Binder mutations against a bacterial DUF3467 domain-containing protein

Target sequence: MGNSKTKDGGPVQINIRCDEHISQGVYSNFAKIAHTEDEFTIDFIYINPDPPFGKLQSRIITSPGHAKRFLMALQENITKYENNFGEIKVPTKPPGDIGYLQ

Starting binder sequence: MFKWYKLKVSWINKNGKEVKKTELDSVYNPDPDDPDKLFLQGLDLSDDDSTLMAVDVLARKKALKKVLELMIDGKDLKVELEEED

Computed backbone of the complex, before any changes:
Amino acid sequence: MGNSKTKDGGPVQINIRCDEHISQGVYSNFAKIAHTEDEFTIDFIYINPDPPFGKLQSRIITSPGHAKRFLMALQENITKYENNFGEIKVPTKPPGDIGYLQ
Amino acid sequence: MFKWYKLKVSWINKNGKEVKKTELDSVYNPDPDDPDKLFLQGLDLSDDDSTLMAVDVLARKKALKKVLELMIDGKDLKVELEEED
């Protein structure tokens, strides 16, 4: 994908430039997602449990349309992952006695 | 297997309103050899205007309140952790 439609004269290359410190990536274990009418904001945060501190690793501000497409693309890629490597298992609490919850 | 906890929290949000949450499937100990170990997942500590995504955070029981304080947008956090069977 991303192939140029330019005919003749050689290929048009689309390069993604990356600042050196960005290429390392960041670890995130917590996210906050919020919106206004015009924008979605996705904060990728690292929470260190001991000592307890939080660090905002990245803030992405994007349009509602792009946020929706991002969700769709992420789901598609998770589906591909699971087809190749099996279901991503998220621990769940076994069903319990409902009466005790009162 | 895993030991699960009921997490009850309350806090005062930015608008001065008390928010209360009870989380049944979000806190567990994955390691029977380390009884103070907690793993936090799928916590939703949002108020009306935001959504918090699942958190894969390892914590100690003694640090739980401090960790949760990093997640809320407010003050006066109260935390109760109850063991479930």
């Amino acid at each position: 994908m991303g192939n140029s439609k330019t005919k003749d004269g050689g290929p048009v290359q689309i390069n993604i430039r990356c600042d050196e410190h960005i290429s390392q990536g960041v670890y995130s274990n917590f996210a906050k997602i919020a919106h206004t009418e015009d924008e979605f904001t996705i904060d990728f945060i690292y929470i260190n449990p001991d000592p307890p501190f939080g660090k905002l690793q990245s803030r992405i501000i994007t349009s509602p349309g792009h946020a929706k497409r991002f969700l769709m693309a992420l789901q598609e890629n998770i589906t591909k992952y699971e087809n190749n490597f099996g279901e991503i298992k998220v621990p769940t609490k076994p069903p319990g006695d409902i009466g005790y919850l009162q | 297997m895993f030991k699960w906890y009921k997490l009850k929290v309350s806090w005062i949000n930015k608008n001065g309103k008390e928010v209360k949450k009870t989380e049944l499937d979000s806190v567990y100990n994955p390691d029977p050899d380390d009884p103070d170990k907690l793993f936090l997942q799928g916590l939703d500590l949002s108020d009306d205007d935001s959504t918090l995504m699942a958190v894969d955070v390892l914590a100690r029981k003694k640090a739980l309140k401090k960790v949760l304080e990093l997640m809320i947008d407010g003050k006066d956090l109260k935390v109760e952790l109850e063991e479930e069977d």

Every structure and binding effect described here is a computed prediction rather than a measurement.

1. Binder strand residues L52 and M53 touch target F30, A31 and K32, while binder E84 forms a salt bridge with target K93. Does the L52→E + M53→W + E84→Y variant hold the target more tightly? Prediction: Seemingly not; its grip loosens. No reliable binding pose emerges. Losing the salt bridge may contribute, and the starting design remains the incumbent.

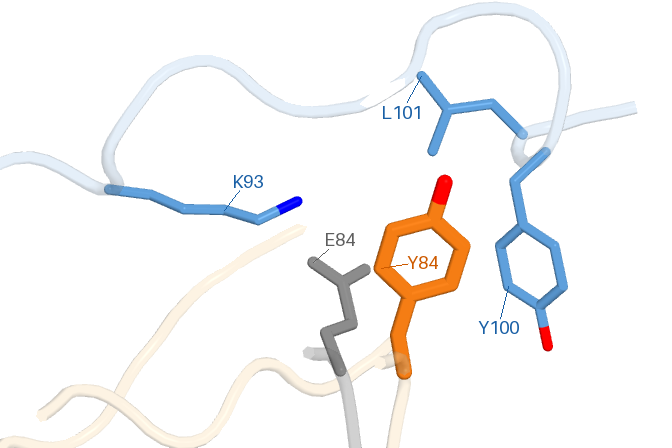
E84→Y near target K93, Y100 and L101, overlaid on the incumbent's pose, with the old side chain gray, the new orange and target residues blue. Throughout, dashed lines are the polar contacts of just the one model drawn; the text goes by what most predictions agree on, which may be fewer bonds.

2. Binder T51 makes a backbone hydrogen bond with target I33. Gain, loss or no change from T51→R? Prediction: Loss. The variant cannot be placed confidently. Threonine favors strands, so long, charged arginine may disturb the pairing.

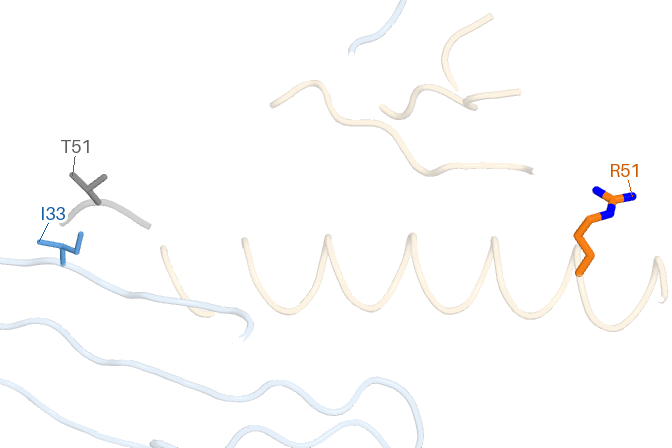
T51→R near target I33, overlaid on the incumbent's pose.

3. Binder Y28 rests on target P91, and binder helix residue L70 on target I47, P52 and F53. Does Y28→E + L70→P gain or lose affinity against the incumbent? Prediction: It loses affinity. Its pose is uncertain. Proline could disrupt the helix, and glutamate cannot reproduce tyrosine's ring packing.

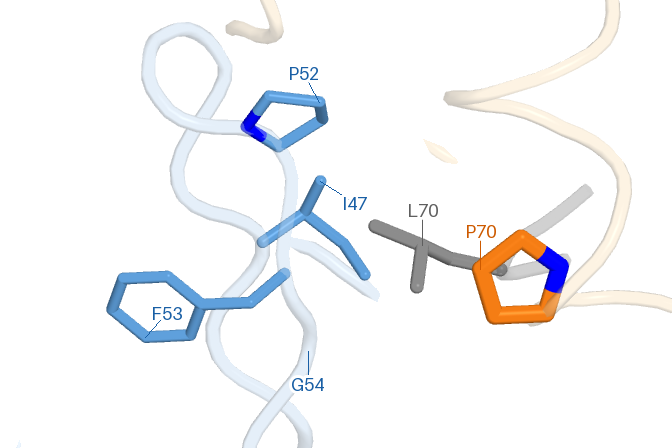
L70→P with target I47, P52, F53 and G54.

4. Binder strand residues L58 and A59 graze target P49, while binder L70 meets target I47, P52 and F53. Does L58→K + A59→R + L70→Y weaken or strengthen binding? Prediction: It weakens binding. Without a dependable pose, the contacts offer no explanation.

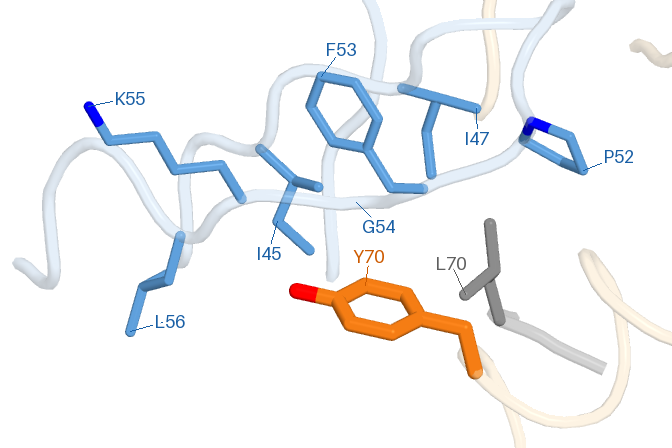
L70→Y with nearby target residues, including I47, P52 and F53.

5. Binder K6 and L24 lack steady target contacts, whereas binder E84 pairs with target K93. Does K6→I + L24→M + E84→M improve binding? Prediction: No, it makes binding worse. The complex is unresolved. As in trial 1, target K93 loses its acidic partner, a plausible cause that neither trial isolates.

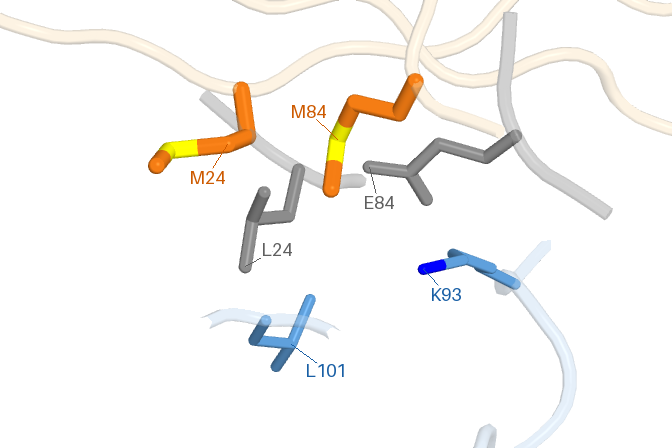
E84→M + L24→M with target K93 and L101, overlaid on the incumbent's pose.

6. Binder strand residue L52 lies against target F30 and K32. Does L52→S weaken binding? Prediction: No, it strengthens it greatly, and this variant becomes the incumbent. Binder S52 takes over from T51 in bonding to the backbone of target I33. Binder S50 now packs against target H35 and bonds to its backbone, and binder M53 reaches target K32. Removing leucine's bulk probably lets the strand realign and pair further along the target's strand.

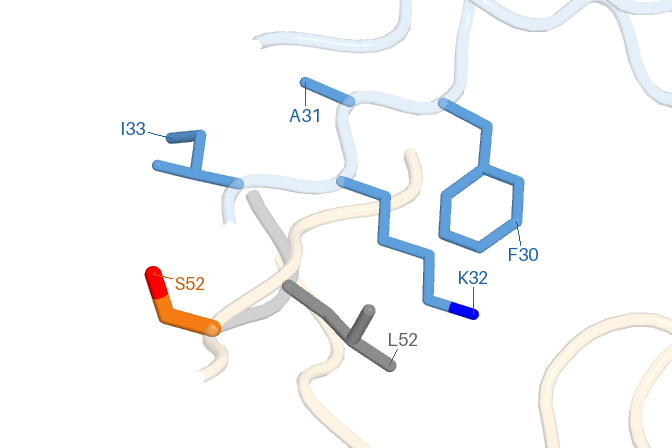
L52→S with target F30, A31, K32 and I33.

7. Binder D56 shares a backbone hydrogen bond with target N29. Does the D56→N variant hold on more tightly? Prediction: Seemingly not; its grip loosens sharply. That bond survives, but the distant one between binder S50 and target H35 disappears. The negative charge may matter, though the local contacts do not show why.

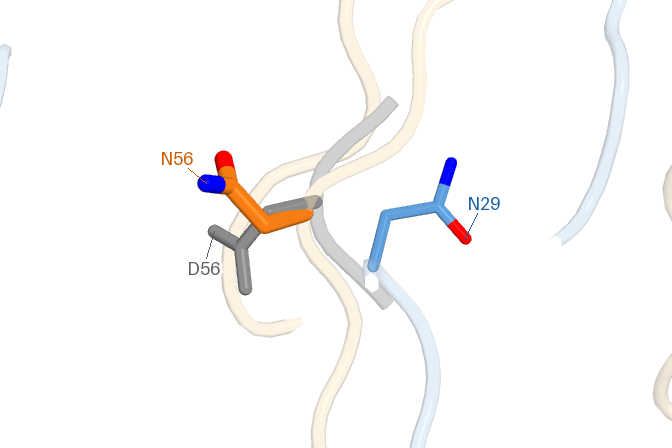
D56→N with target N29.

8. Binder W4 covers target P91, T92 and K93, binder D25 brushes that lysine, and binder M71 touches target F30 and I47. Gain, loss or no change from W4→E + D25→Q + M71→L? Prediction: Loss. In the binder, L71 keeps its partners, Q25 only skims the target and E4 has no steady contact. Target P91 trades binder F2 for Q41, and binder E84 loses its salt bridge. Removing tryptophan's broad ring probably unsettles this target loop.

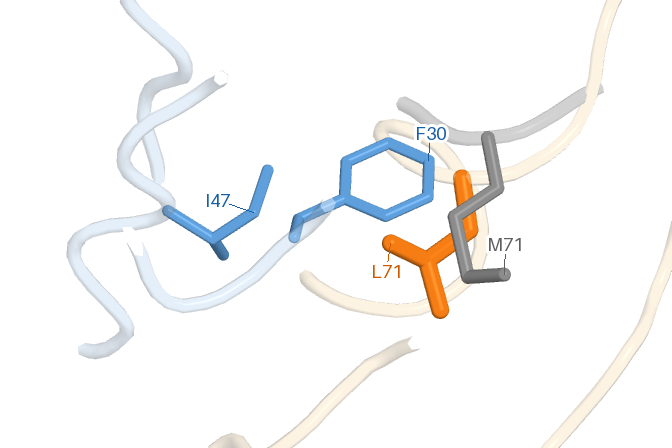
M71→L with target F30 and I47.

9. Binder A54 pairs through its backbone with target A31. Does A54→W gain or lose affinity against the incumbent? Prediction: Neither; affinity is roughly conserved. Tryptophan keeps the bond and adds packing against target A31 and I33. There is apparently room for bulk but little reward, and the mutation is not kept.

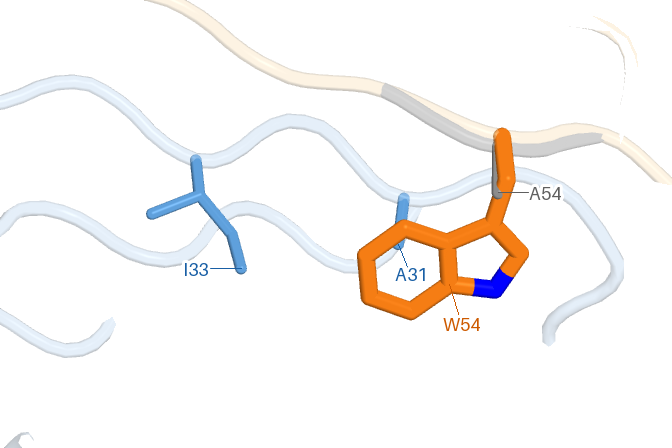
A54→W with target A31 and I33.

10. Binder S50 and A54 bond to the backbone at target H35 and A31, respectively, and binder V55 touches target F30. Does S50→T + A54→P + V55→S weaken or strengthen binding? Prediction: It weakens binding severely. No clear pose emerges. Proline lacks the amide hydrogen used in strand pairing, making it a likely contributor.

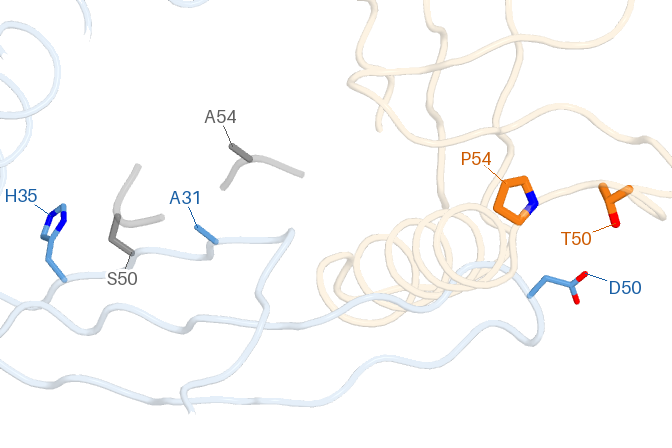
A54→P + S50→T with target A31, H35 and D50, overlaid on the incumbent's pose.

11. Binder W4 lies across target P91 to K93, while binder D25 and R60 lightly touch target K93 and D50, respectively. Does W4→Y + D25→W + R60→Y improve binding? Prediction: No, it makes binding much worse. Placement is unreliable. A smaller ring at binder position 4, or the loss of complementary charges, could be responsible.

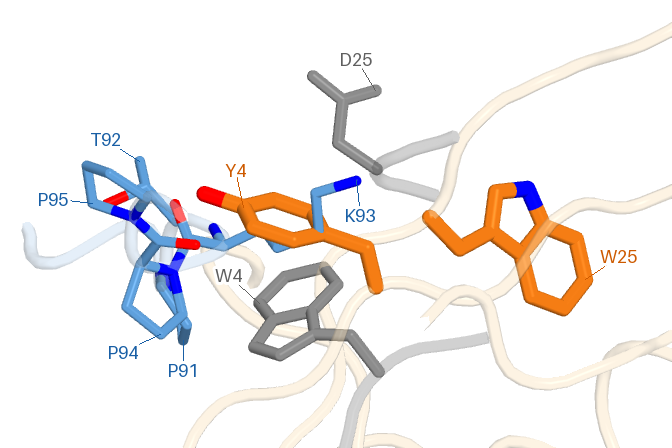
W4→Y + D25→W with target P91 through P95, overlaid on the incumbent's pose.

12. In the incumbent, binder helix residue L70 leans on target F53. Does L70→F weaken binding? Prediction: No, binding looks unaffected. The ring contacts target I47, P52 and F53. Binder A59 and A63 also reach target P49, and binder V67 meets target I47. Leucine may already supply enough hydrophobic surface, and it is retained.

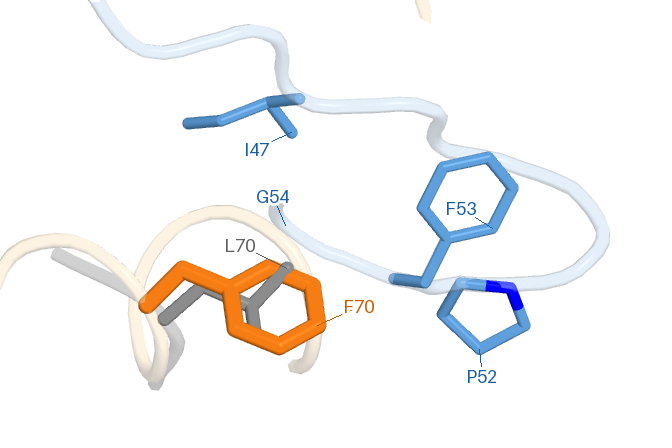
L70→F with target I47, P52, F53 and G54.

13. Binder Y28 touches target P91, while binder S50 and S52 pair with target H35 and I33. Does the Y28→E + S50→V + S52→L variant hold on more tightly? Prediction: Seemingly not; its grip loosens greatly. The binder has no well-defined position. Restoring leucine probably undoes the realignment of trial 6, although the other mutations may add to the loss.

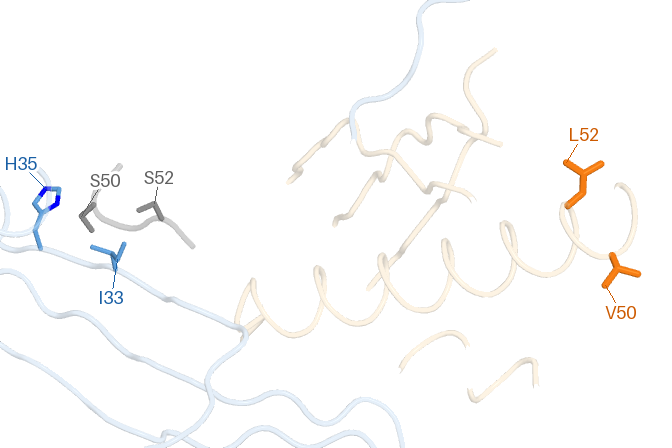
S50→V + S52→L with target I33 and H35, overlaid on the incumbent's pose.

14. Binder A54 pairs with target A31, and binder loop residue A63 just reaches target P49. Gain, loss or no change from A54→V + A63→N? Prediction: Gain, and both mutations join the incumbent. Binder V54 keeps the backbone bond. Binder N63 hydrogen-bonds to target D50 and the P49 backbone and rests on P52, while binder W4 gains target P94. Valine's preference for strands and asparagine's longer reach could each help.

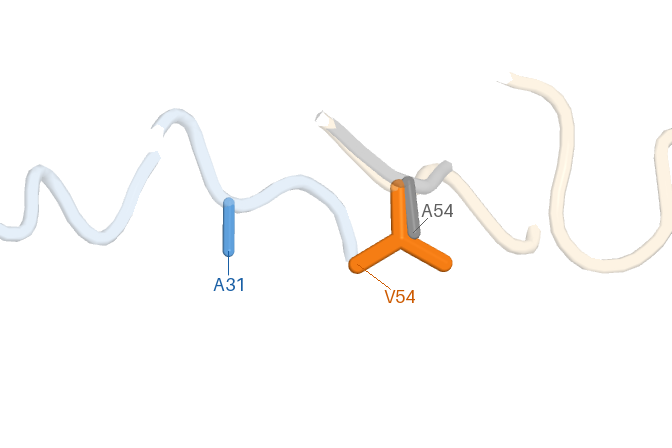
A54→V with target A31.

15. Binder D49 grazes target H35, and binder S50 and S52 bond to target H35 and I33. Does D49→N + S50→V + S52→L gain or lose affinity against the incumbent? Prediction: It loses a great deal of affinity. Binder N49 has no steady contact, and V50 and L52 merely brush the target strand, their backbone bonds gone. Binder Q41 also loses its bond to target P91, and binder V57 leaves target P49. Bulkier residues in place of the serines again seem to spoil strand pairing.

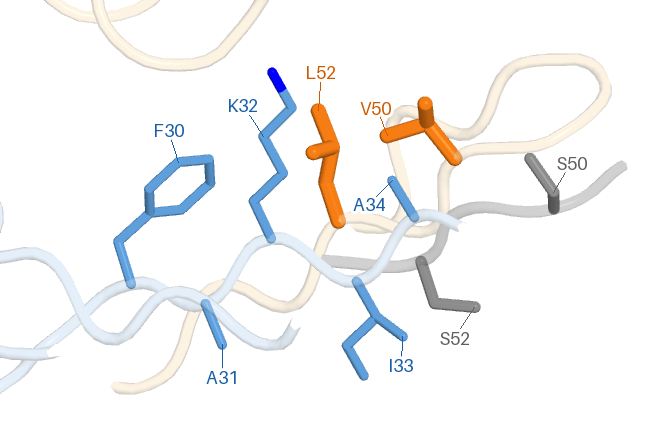
S50→V + S52→L with target F30 through A34, the old binder overlaid on the new pose.

16. Binder Q41 bonds to the backbone of target P91, binder M53 touches target F30 and K32, and binder N63 engages target P49, D50 and P52. Does Q41→G + M53→Y + N63→L weaken or strengthen binding? Prediction: It strengthens binding, giving a new incumbent. Binder G41 loses contact, Y53 keeps methionine's partners, and L63 packs against target D50 and P52 without asparagine's hydrogen bonds. Binder L45, V54 and V57 gain packing with target F30, A31 and N29, respectively, while binder V57 and V67 leave target P49. Better packing may outweigh the lost bonds, though no single mutation can be credited.

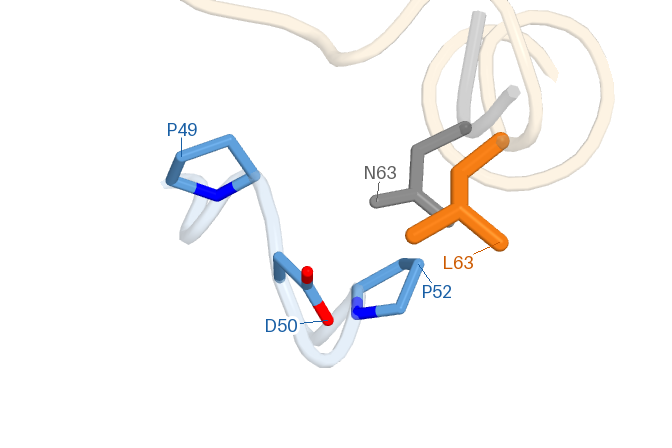
N63→L with target P49, D50 and P52.

17. Binder V54 pairs with target A31, binder V57 touches target N29 and I47, and binder V67 meets target P52. Does V54→F + V57→Q + V67→I improve binding? Prediction: No, it makes binding far worse. No trustworthy pose results. Since binder position 54 tolerated tryptophan earlier, polarity at 57 or crowding at 67 seems the likelier cause.

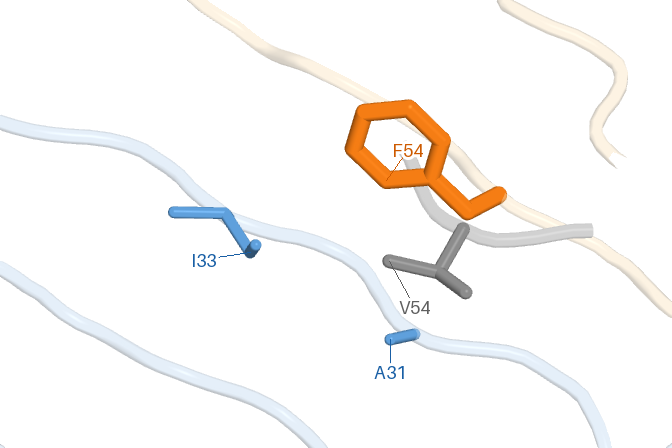
V54→F with target A31 and I33.

The best design overall comes from trial 16 and is predicted to bind far better than the start, with a confidently modelled interface. It carries Q41→G + L52→S + M53→Y + A54→V + A63→L.

Final binder sequence: MFKWYKLKVSWINKNGKEVKKTELDSVYNPDPDDPDKLFLGGLDLSDDDSTSYVVDVLARKKLLKKVLELMIDGKDLKVELEEED

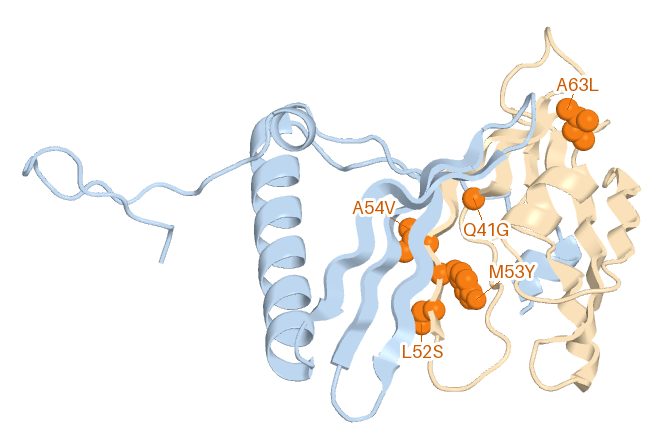
The final complex, with the target pale blue, the binder pale orange and side chains that differ from the start as orange spheres.

Against this target, the predictions chiefly favor extended strand pairing, with binder S50, S52, V54 and D56 bonded to the backbone of target H35, I33, A31 and N29. Single mutations support small serine over leucine at binder position 52, threonine over arginine at 51, and aspartate over asparagine at 56.

They also favor hydrophobic cover beside that strand: binder Y53, V55, V57 and M71 around target F30 and I47, and binder L63, V67 and L70 around target P52. The target loop from P91 to K93 appears to suit aromatic binder residues F2, W4 and Y28, with acidic E84 for its lysine.

The predictions argue against proline in the binder's pairing strand or helix, bulkier replacements for its paired serines, and removal of W4 or E84, though much of that evidence comes from combined mutations. Larger rings at binder position 54 or 70 can add contacts without any expected gain in affinity.